How does a small protein grip a helix whose exposed face is mostly hydrocarbon? Our site, on serine acetyltransferase from Vibrionaceae, is a strip of aliphatic side chains and tyrosines, with arginines at either end. A partner has to cover a greasy surface while living beside those charges.

Here is the target: MIKAIYKVINPSEQLVLFYRLYSWLYNTRITRPLSYLLYMIVRIVYSSDIHPASKIGKGLSIRHHFGIVIGKNAVIGNDVIIYNDVSIGQLNVDDSCMPVIGSNSIIYKGAVIVGNVTLPENTIISANKLVKPS

And here is our starting minibinder, 82 residues long: SNPDADELQGLIAEVMQVYDEWRQGASKKESIEKLNNIKERAEKLLKRLEKKEPTKEIKILIFQTKMLIAHIDFLKKFVKNN

In silico complex, binder last:
């Protein structure tokens, strides 16, 4: 009960909770329209775009809630910490490959991770760093 | 596939696109006109759904279409005031 009340007042925790809800709705064809409706509201309210088809493991921690972009089908492991203004997505519009980020990684503010990149567990990405395929 | 669900999904996609275009500089007037058009089509879809046998699937589509209409009304107000 106290933990649930705490999540209601913390915007970063609210964003994670709404992501879990609309991502869950996305997985069933009949409720997918509702997933998109909630996702639209969340994009407006939190100024972050976490696609409902992204695959993010347990224990996601967001610090702080704004400016985050996580693209369709991005794969993120457990217990990852993501700071504000982080972008995880495609390298090019014609390349559907998305990053895979290992568990327990920390992605500092403004980092950009794009394309066919696999980061191992426990990776730390410095603020404003661009990570792309070599 | 369900043609009513496909129609609803298309209307939602149109609303998302109108919002994105407005954020990128499209005029308030043009954006509200597009939202009004989408709302009218959503209302027609709702009336058709309400005349069908109320299976679980139809009830869900009715709820989702009502939510879309409410969201369009909110978004029109948001665009007008910003």
């Amino acid at each position: 009960m106290i933990k649930a009340i705490y999540k209601v007042i913390n915007p970063s925790e609210q964003l994670v909770l709404f992501y879990r809800l609309y991502s869950w709705l996305y997985n069933t064809r009949i409720t997918r329209p509702l997933s998109y409706l909630l996702y639209m509201i969340v994009r407006i309210v939190y100024s972050s775009d976490i696609h409902p088809a992204s695959k993010i493991g347990k224990g996601l921690s967001i610090r702080h809630h704004f400016g985050i972009v996580i693209g369709k089908n991005a794969v993120i492991g457990n217990d990852v910490i993501i700071y504000n203004d982080v972008s995880i997505g495609q390298l090019n519009v014609d390349d559907s490959c998305m990053p895979v980020i290992g568990s327990n990684s920390i992605i500092y503010k403004g980092a950009v991770i794009v394309g066919n990149v696999t980061l191992p567990e426990n990776t730390i990405i410095s603020a404003n760093k661009l990570v792309k395929p070599s | 596939s369900n043609p009513d669900a496909d129609e609803l999904q298309g209307l939602i996609a149109e609303v998302m696109q109108v919002y994105d275009e407005w954020r990128q500089g499209a005029s308030k007037k043009e954006s509200i006109e597009k939202l009004n058009n989408i709302k009218e089509r959503a209302e027609k879809l709702l009336k058709r759904l309400e005349k069908k046998e109320p299976t679980k699937e139809i009830k869900i589509l009715i709820f989702q279409t009502k939510m879309l209409i409410a969201h369009i009304d909110f978004l029109k107000k948001f665009v007008k005031n910003n």

The binder lays its first and third helices against target residues 29 to 44, a loop and the helix that follows it. The structures are computed rather than measured, and so is every change in binding, which reflects how a prediction model rates each variant's interface. All mutations are in the binder, and we compare each candidate with the best design so far, which we call the reference.

## Candidate 1: Y19I and D20W

We begin on helix 1, where Y19 rests against the target's I44 and D20 forms a salt bridge with its R43. Built from the starting design, the Y19I, D20W variant is predicted to be the weaker binder. It has no reliable pose to inspect, and we cannot divide the blame between the mutations.

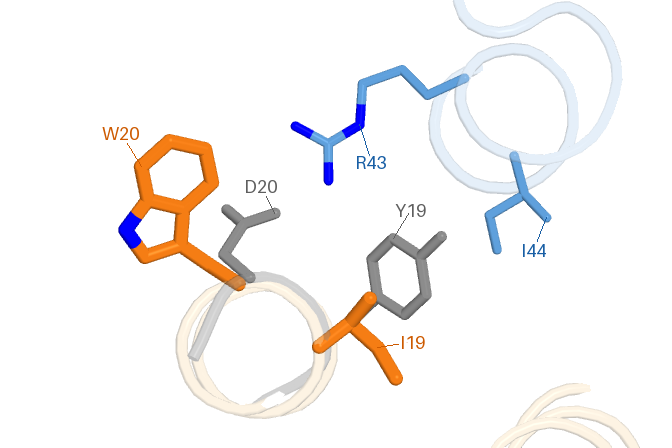
Y19I and D20W laid onto the earlier pose, with old side chains gray, new ones orange, and target residues R43 and I44 blue. The close-ups each come from a single predicted structure, whose polar contacts are dashed; the description keeps to bonds found in a majority of the models.

## Candidate 2: Y19R

Now Y19R alone replaces the ring lying on the target's I44. After this mutation, the binder is expected to hold on far more loosely than the reference. No trustworthy pose emerges, but a likely problem is a positive charge placed beside an isoleucine and near the target's R43.

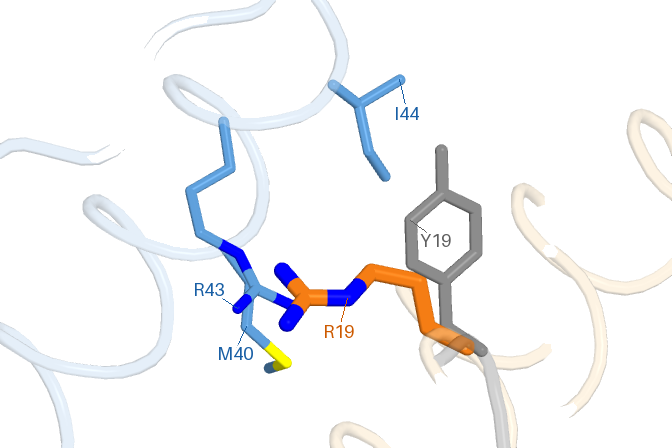
Y19R laid onto the earlier pose, with target residues M40, R43 and I44.

## Candidate 3: M16E

M16E changes a methionine nestled among the target's Y36, Y39 and M40. Applied to the reference, it strongly disfavors predicted binding. Again the pose is uncertain. Presumably a carboxylate pays too much to give up its water in such nonpolar surroundings.

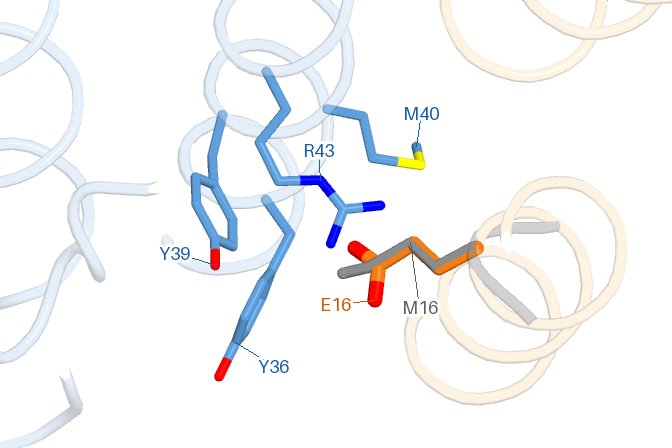
M16E laid onto the earlier pose, with target residues Y36, Y39, M40 and R43.

## Candidate 4: Q64T

Over on helix 3, Q64 hydrogen-bonds to the target's backbone at I30 and L34, and touches its P33 and L34. Provided Q64T is present, the binder's hold is predicted to tighten greatly, and this becomes our reference.

Threonine gives up those hydrogen bonds but stays against the target's P33 and L34. Elsewhere, binder N2 reaches target I30 as binder L61 draws away, and binder Q9 meets target R32 and Y36. The shorter side chain may let the surfaces settle together better. Notice that a hydrogen bond need not be worth keeping.

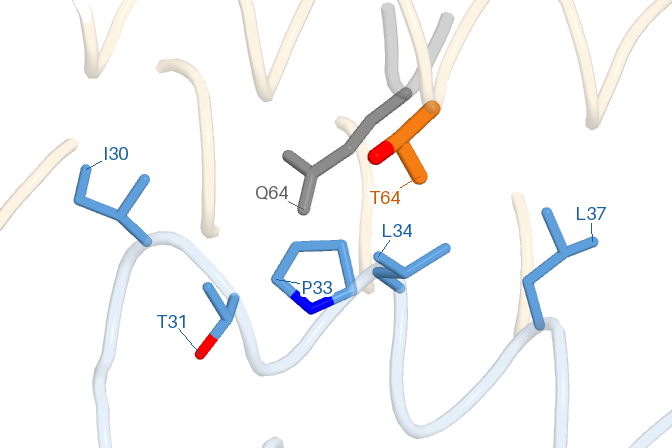
Q64T with target residues I30, T31, P33, L34 and L37.

## Candidate 5: D20Q

D20Q puts a neutral amide in place of the aspartate paired with the target's R43. Built on the new reference, this variant is computed to be much the weaker binder. Glutamine only grazes that arginine, and a second salt bridge, from binder D6 to target R29, also disappears. Some added packing by helix 3 apparently cannot make up for the lost charge pairs.

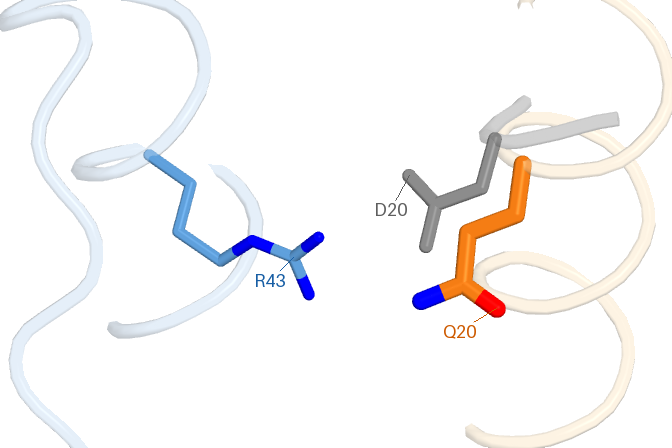
D20Q with target residue R43.

## Candidate 6: V15W

The binder's V15 sits against the target's M40. After V15W, the modelled grip is looser than the reference's. Tryptophan reaches both L37 and M40 on the target, but the binder's H71 loses its contact with M40. The big ring probably gains its ground by crowding a neighbor.

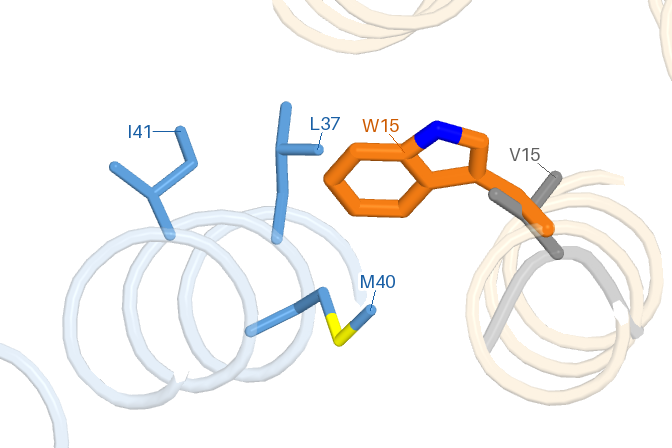
V15W with target residues L37, M40 and I41.

## Candidate 7: D20Y

D20Y offers the target's R43 an aromatic ring instead of its salt-bridge partner. In the prediction, this heavily disfavors binding. Tyrosine can stack on arginine, but here it finds no lasting contact with the target, which again suggests that the charge pair matters.

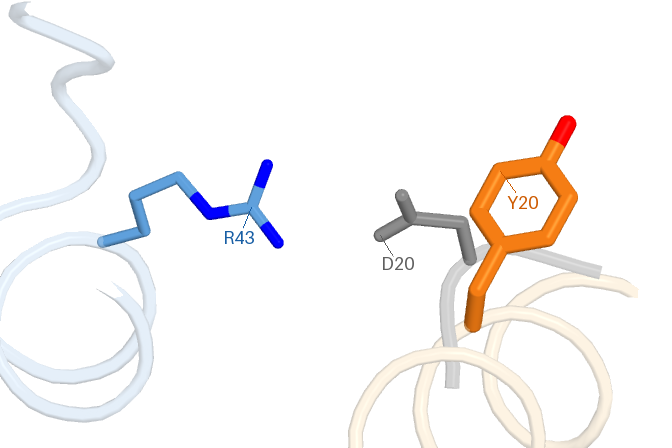
D20Y with target residue R43.

## Candidate 8: M16G

M16G removes a side chain that now touches the target's Y39 and M40. With it present, the binder's hold is expected to stay about the same, so we keep the reference. Glycine only skims target M40 and R43, and binder V15 and H71 lose M40, while helix 3 picks up contacts with target L34 and L37. The methionine thus seems dispensable here, and glutamate's earlier penalty more likely comes from its charge.

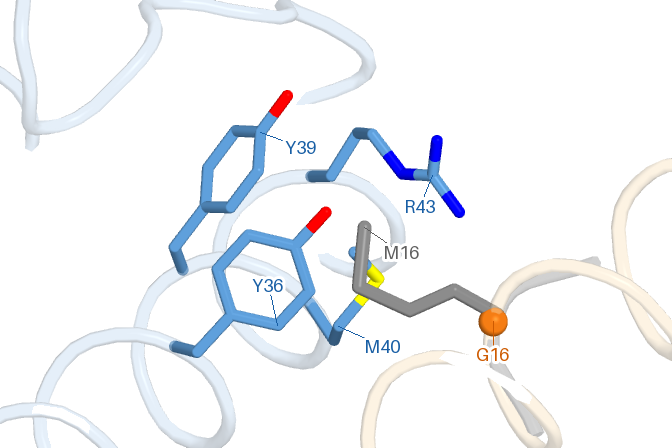
M16G with target residues Y36, Y39, M40 and R43.

## Candidate 9: G10A

G10A adds a methyl group at a helix 1 position that has no regular contact with the target. The resulting variant is predicted to be neither stronger nor weaker. Alanine generally suits a helix better than glycine, but it too stays clear of the target, and we leave it behind.

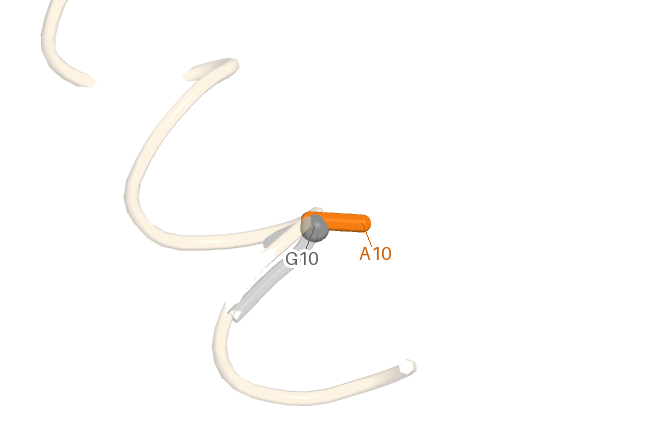
G10A, with no target residue close enough to be drawn.

## Candidate 10: V15L

We return to the valine beside the target's M40. After V15L, the binder is computed to hold on about as tightly as the reference, which stands. Leucine keeps that contact, while binder Y19 also reaches M40 and binder F63 meets target L34. There seems to be room for a somewhat larger aliphatic group, though tryptophan asks too much.

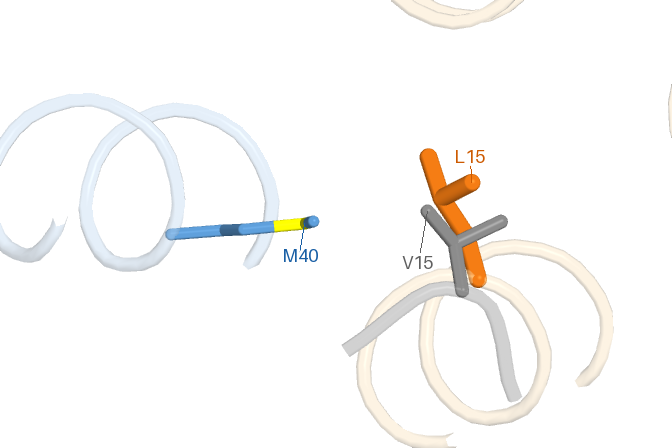
V15L with target residue M40.

## Candidate 11: M16Y and I60Y

Next come two tyrosines: M16Y, where methionine touches the target's Y39 and M40, and I60Y, where isoleucine touches its I30 and T31. Applied together, they sharply disfavor predicted binding. The model cannot place the binder with confidence. Either ring might be too bulky for its position, and this pair cannot tell us which.

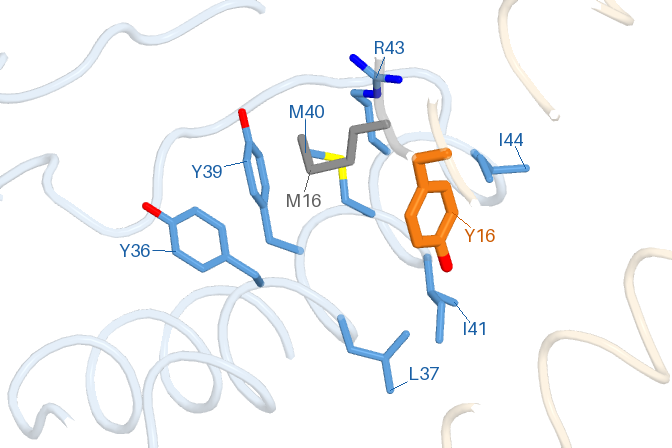
M16Y with target residues Y36, L37, Y39, M40, I41, R43 and I44.

## Candidate 12: Q9L

The binder's Q9 lies along the target's R32 and Y36. Provided Q9L is present, the modelled hold tightens, and we carry this mutation forward alongside Q64T. Leucine keeps both neighbors and adds the target's P33, while binder M16 regains target Y36. A nonpolar side chain plausibly fits well between the proline and tyrosine rings.

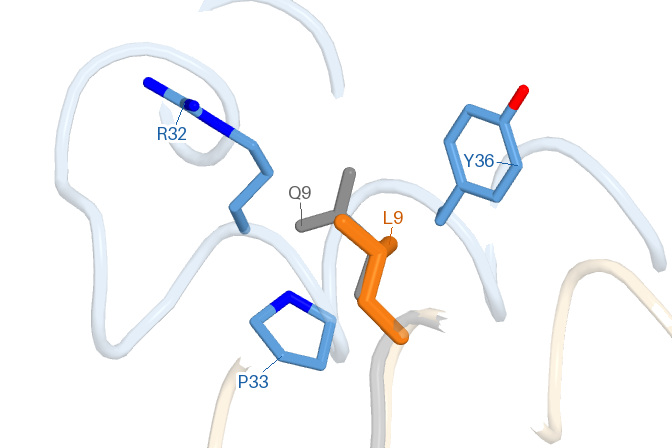
Q9L with target residues R32, P33 and Y36.

## Candidate 13: L9K

L9K exchanges that leucine, set against the target's R32, P33 and Y36, for lysine. Compared with the reference, this variant is predicted to be the weaker binder. Lysine still reaches R32 and Y36 but lets go of the proline. It also brings a positive charge close to an arginine, and both changes may count against it.

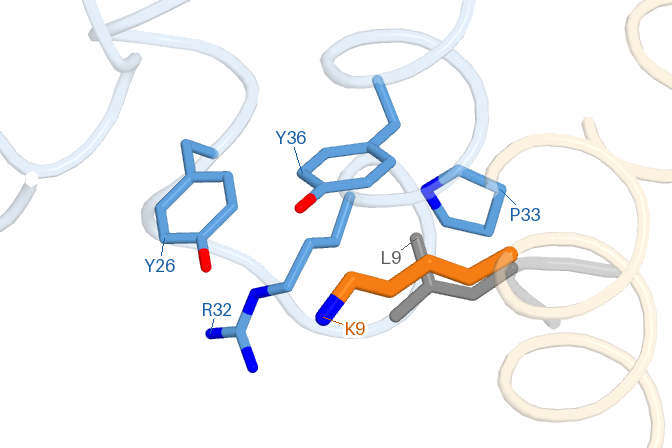
L9K with target residues Y26, R32, P33 and Y36.

## Candidate 14: L61S

The binder's L61 only brushes the target's I30. After L61S, the binder is expected to hold on more loosely. Serine makes no stable contact, and binder N2 and I60 lose target I30 and T31, respectively, despite new packing farther along helix 3. Perhaps the leucine helps position its neighbors against the target's loop.

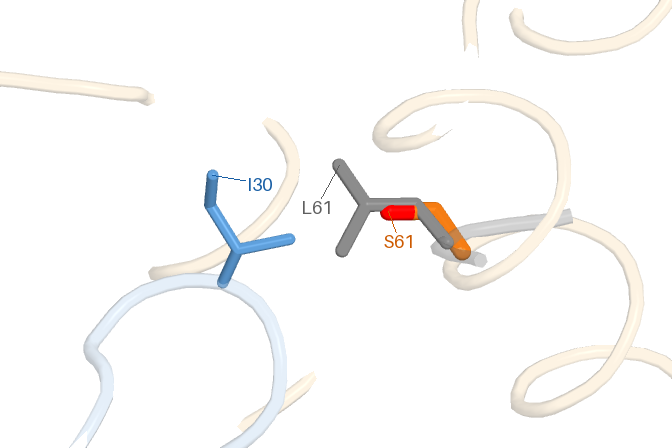
L61S with target residue I30.

## Candidate 15: N2D and D20E

N2D puts a charge on a loop residue touching the target's I30, and D20E lengthens the acid paired with its R43. Together they strongly disfavor computed binding. Yet both contacts survive, salt bridge included, so the contacts do not explain the result. Charge beside isoleucine or a strained bridge could be responsible.

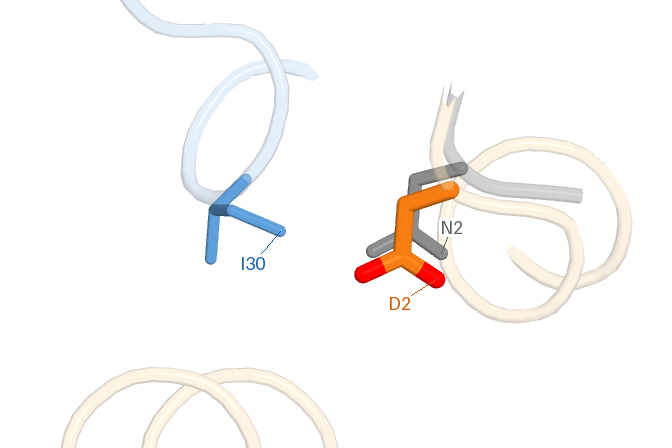
N2D with target residue I30.

## Candidate 16: D20T and L68M

D20T replaces the partner of the target's R43, while L68M changes a leucine now in only glancing contact with its L37 and M40. With both present, the hold is predicted to loosen greatly. Methionine settles against L37, but threonine hardly reaches R43. The missing salt bridge is the natural suspect, given the single mutations at position 20, although L68M may contribute.

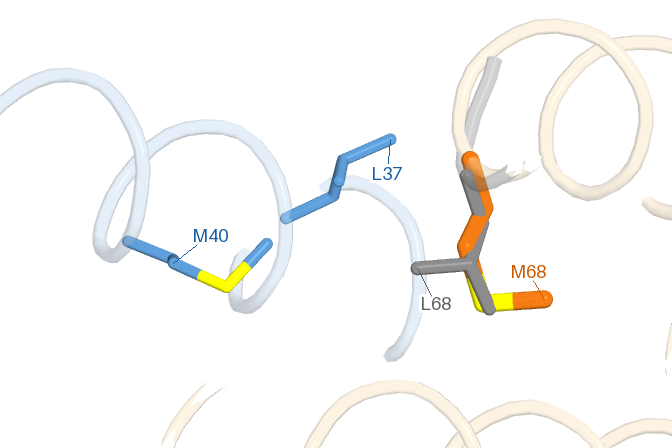
L68M with target residues L37 and M40.

## Candidate 17: F63H

F63H puts a more polar ring where phenylalanine just grazes the target's L34. Built from the reference, this variant is modelled as neither stronger nor weaker, and we do not keep it. Histidine has no persistent contact, and the binder's M67 meets L34 instead, possibly making up for what little is lost.

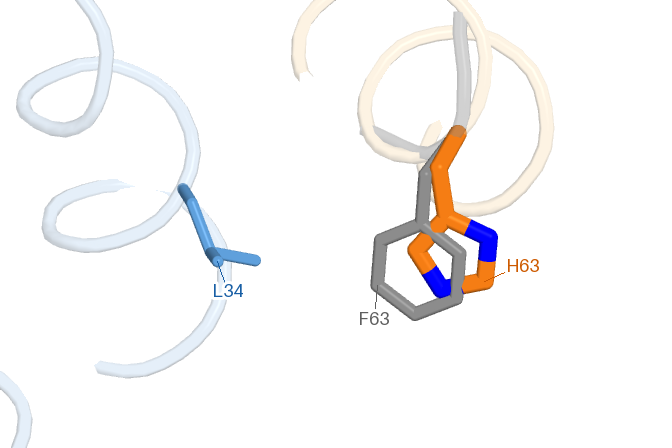
F63H with target residue L34.

## Candidate 18: L9Q and A13F

L9Q restores glutamine where leucine touches the target's R32, P33 and Y36. One turn along, A13F enlarges an alanine that scarcely reaches Y36. After both mutations, the binder is predicted to hold on more tightly, and it becomes the reference.

Phenylalanine lies against target Y36, while glutamine hydrogen-bonds to target R29 and touches P33 and Y36. Binder L61 and F63 gain contacts as I12 and M16 give some up. This sequence differs from candidate 4 only by A13F, and it outranks a design that already beats that candidate. So we can credit the phenylalanine, probably for covering the target's tyrosine, without concluding that the return to glutamine helps.

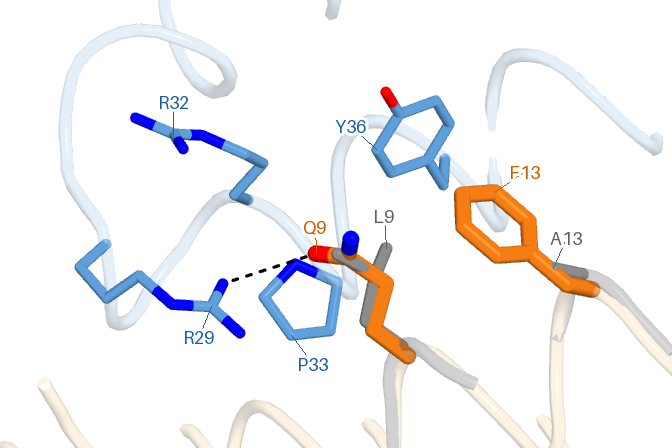
L9Q and A13F with target residues R29, R32, P33 and Y36.

## Candidate 19: A5I

A5I enlarges an alanine at the fringe of the target's R29 and P33. Applied to the reference, it is roughly neutral for predicted binding and is not retained. Isoleucine contacts target R29, I30 and P33, but binder N2 loses I30, so we may simply be trading one contact for others.

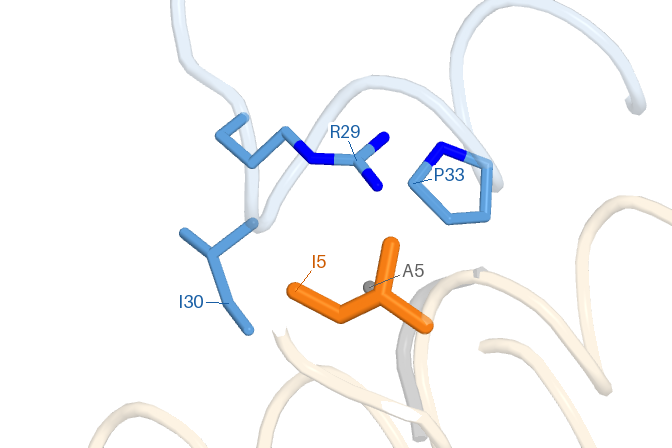
A5I with target residues R29, I30 and P33.

## What this target asks of a binder

The best design overall is candidate 18, which differs from the start by A13F and Q64T. Its predicted binding is far better than the start's, and its interface is modelled with confidence.

Here is its sequence: SNPDADELQGLIFEVMQVYDEWRQGASKKESIEKLNNIKERAEKLLKRLEKKEPTKEIKILIFTTKMLIAHIDFLKKFVKNN

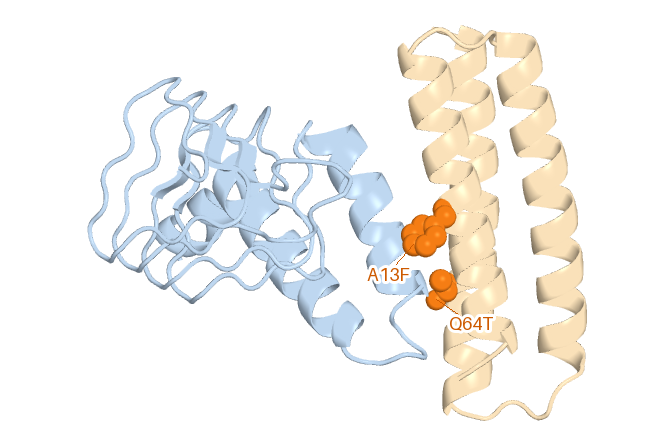
The whole final complex, with the target pale blue, the binder pale orange, and the side chains changed by A13F and Q64T as orange spheres.

So what do the predictions favor? Along the target's helix, they favor nonpolar side chains of fitting size. Binder L8, I12, V15, M67 and H71 cover target P33, L37, M40 and I41, with an aromatic ring at binder position 13 on target Y36 and a tyrosine at 19 on target I44. Position 15 takes valine or leucine, but fares worse with tryptophan. Position 16 can spare its side chain, yet does poorly with glutamate.

Toward the target's loop, they favor a compact threonine at binder position 64 over a hydrogen-bonding glutamine, and leucine over serine at 61. Position 9 prefers leucine while 13 is alanine, though glutamine serves well beside phenylalanine.

At the ends of the strip, the best design answers the target's arginines with aspartates, pairing binder D6 with target R29 and binder D20 with target R43. Keep D20 in particular, since every candidate that replaces it, alone or in a pair, is predicted to bind more weakly. Avoid positive charges at binder positions 9 and 19. And whenever you enlarge a side chain, check what its neighbors lose, because here an extra contact does not always improve predicted binding.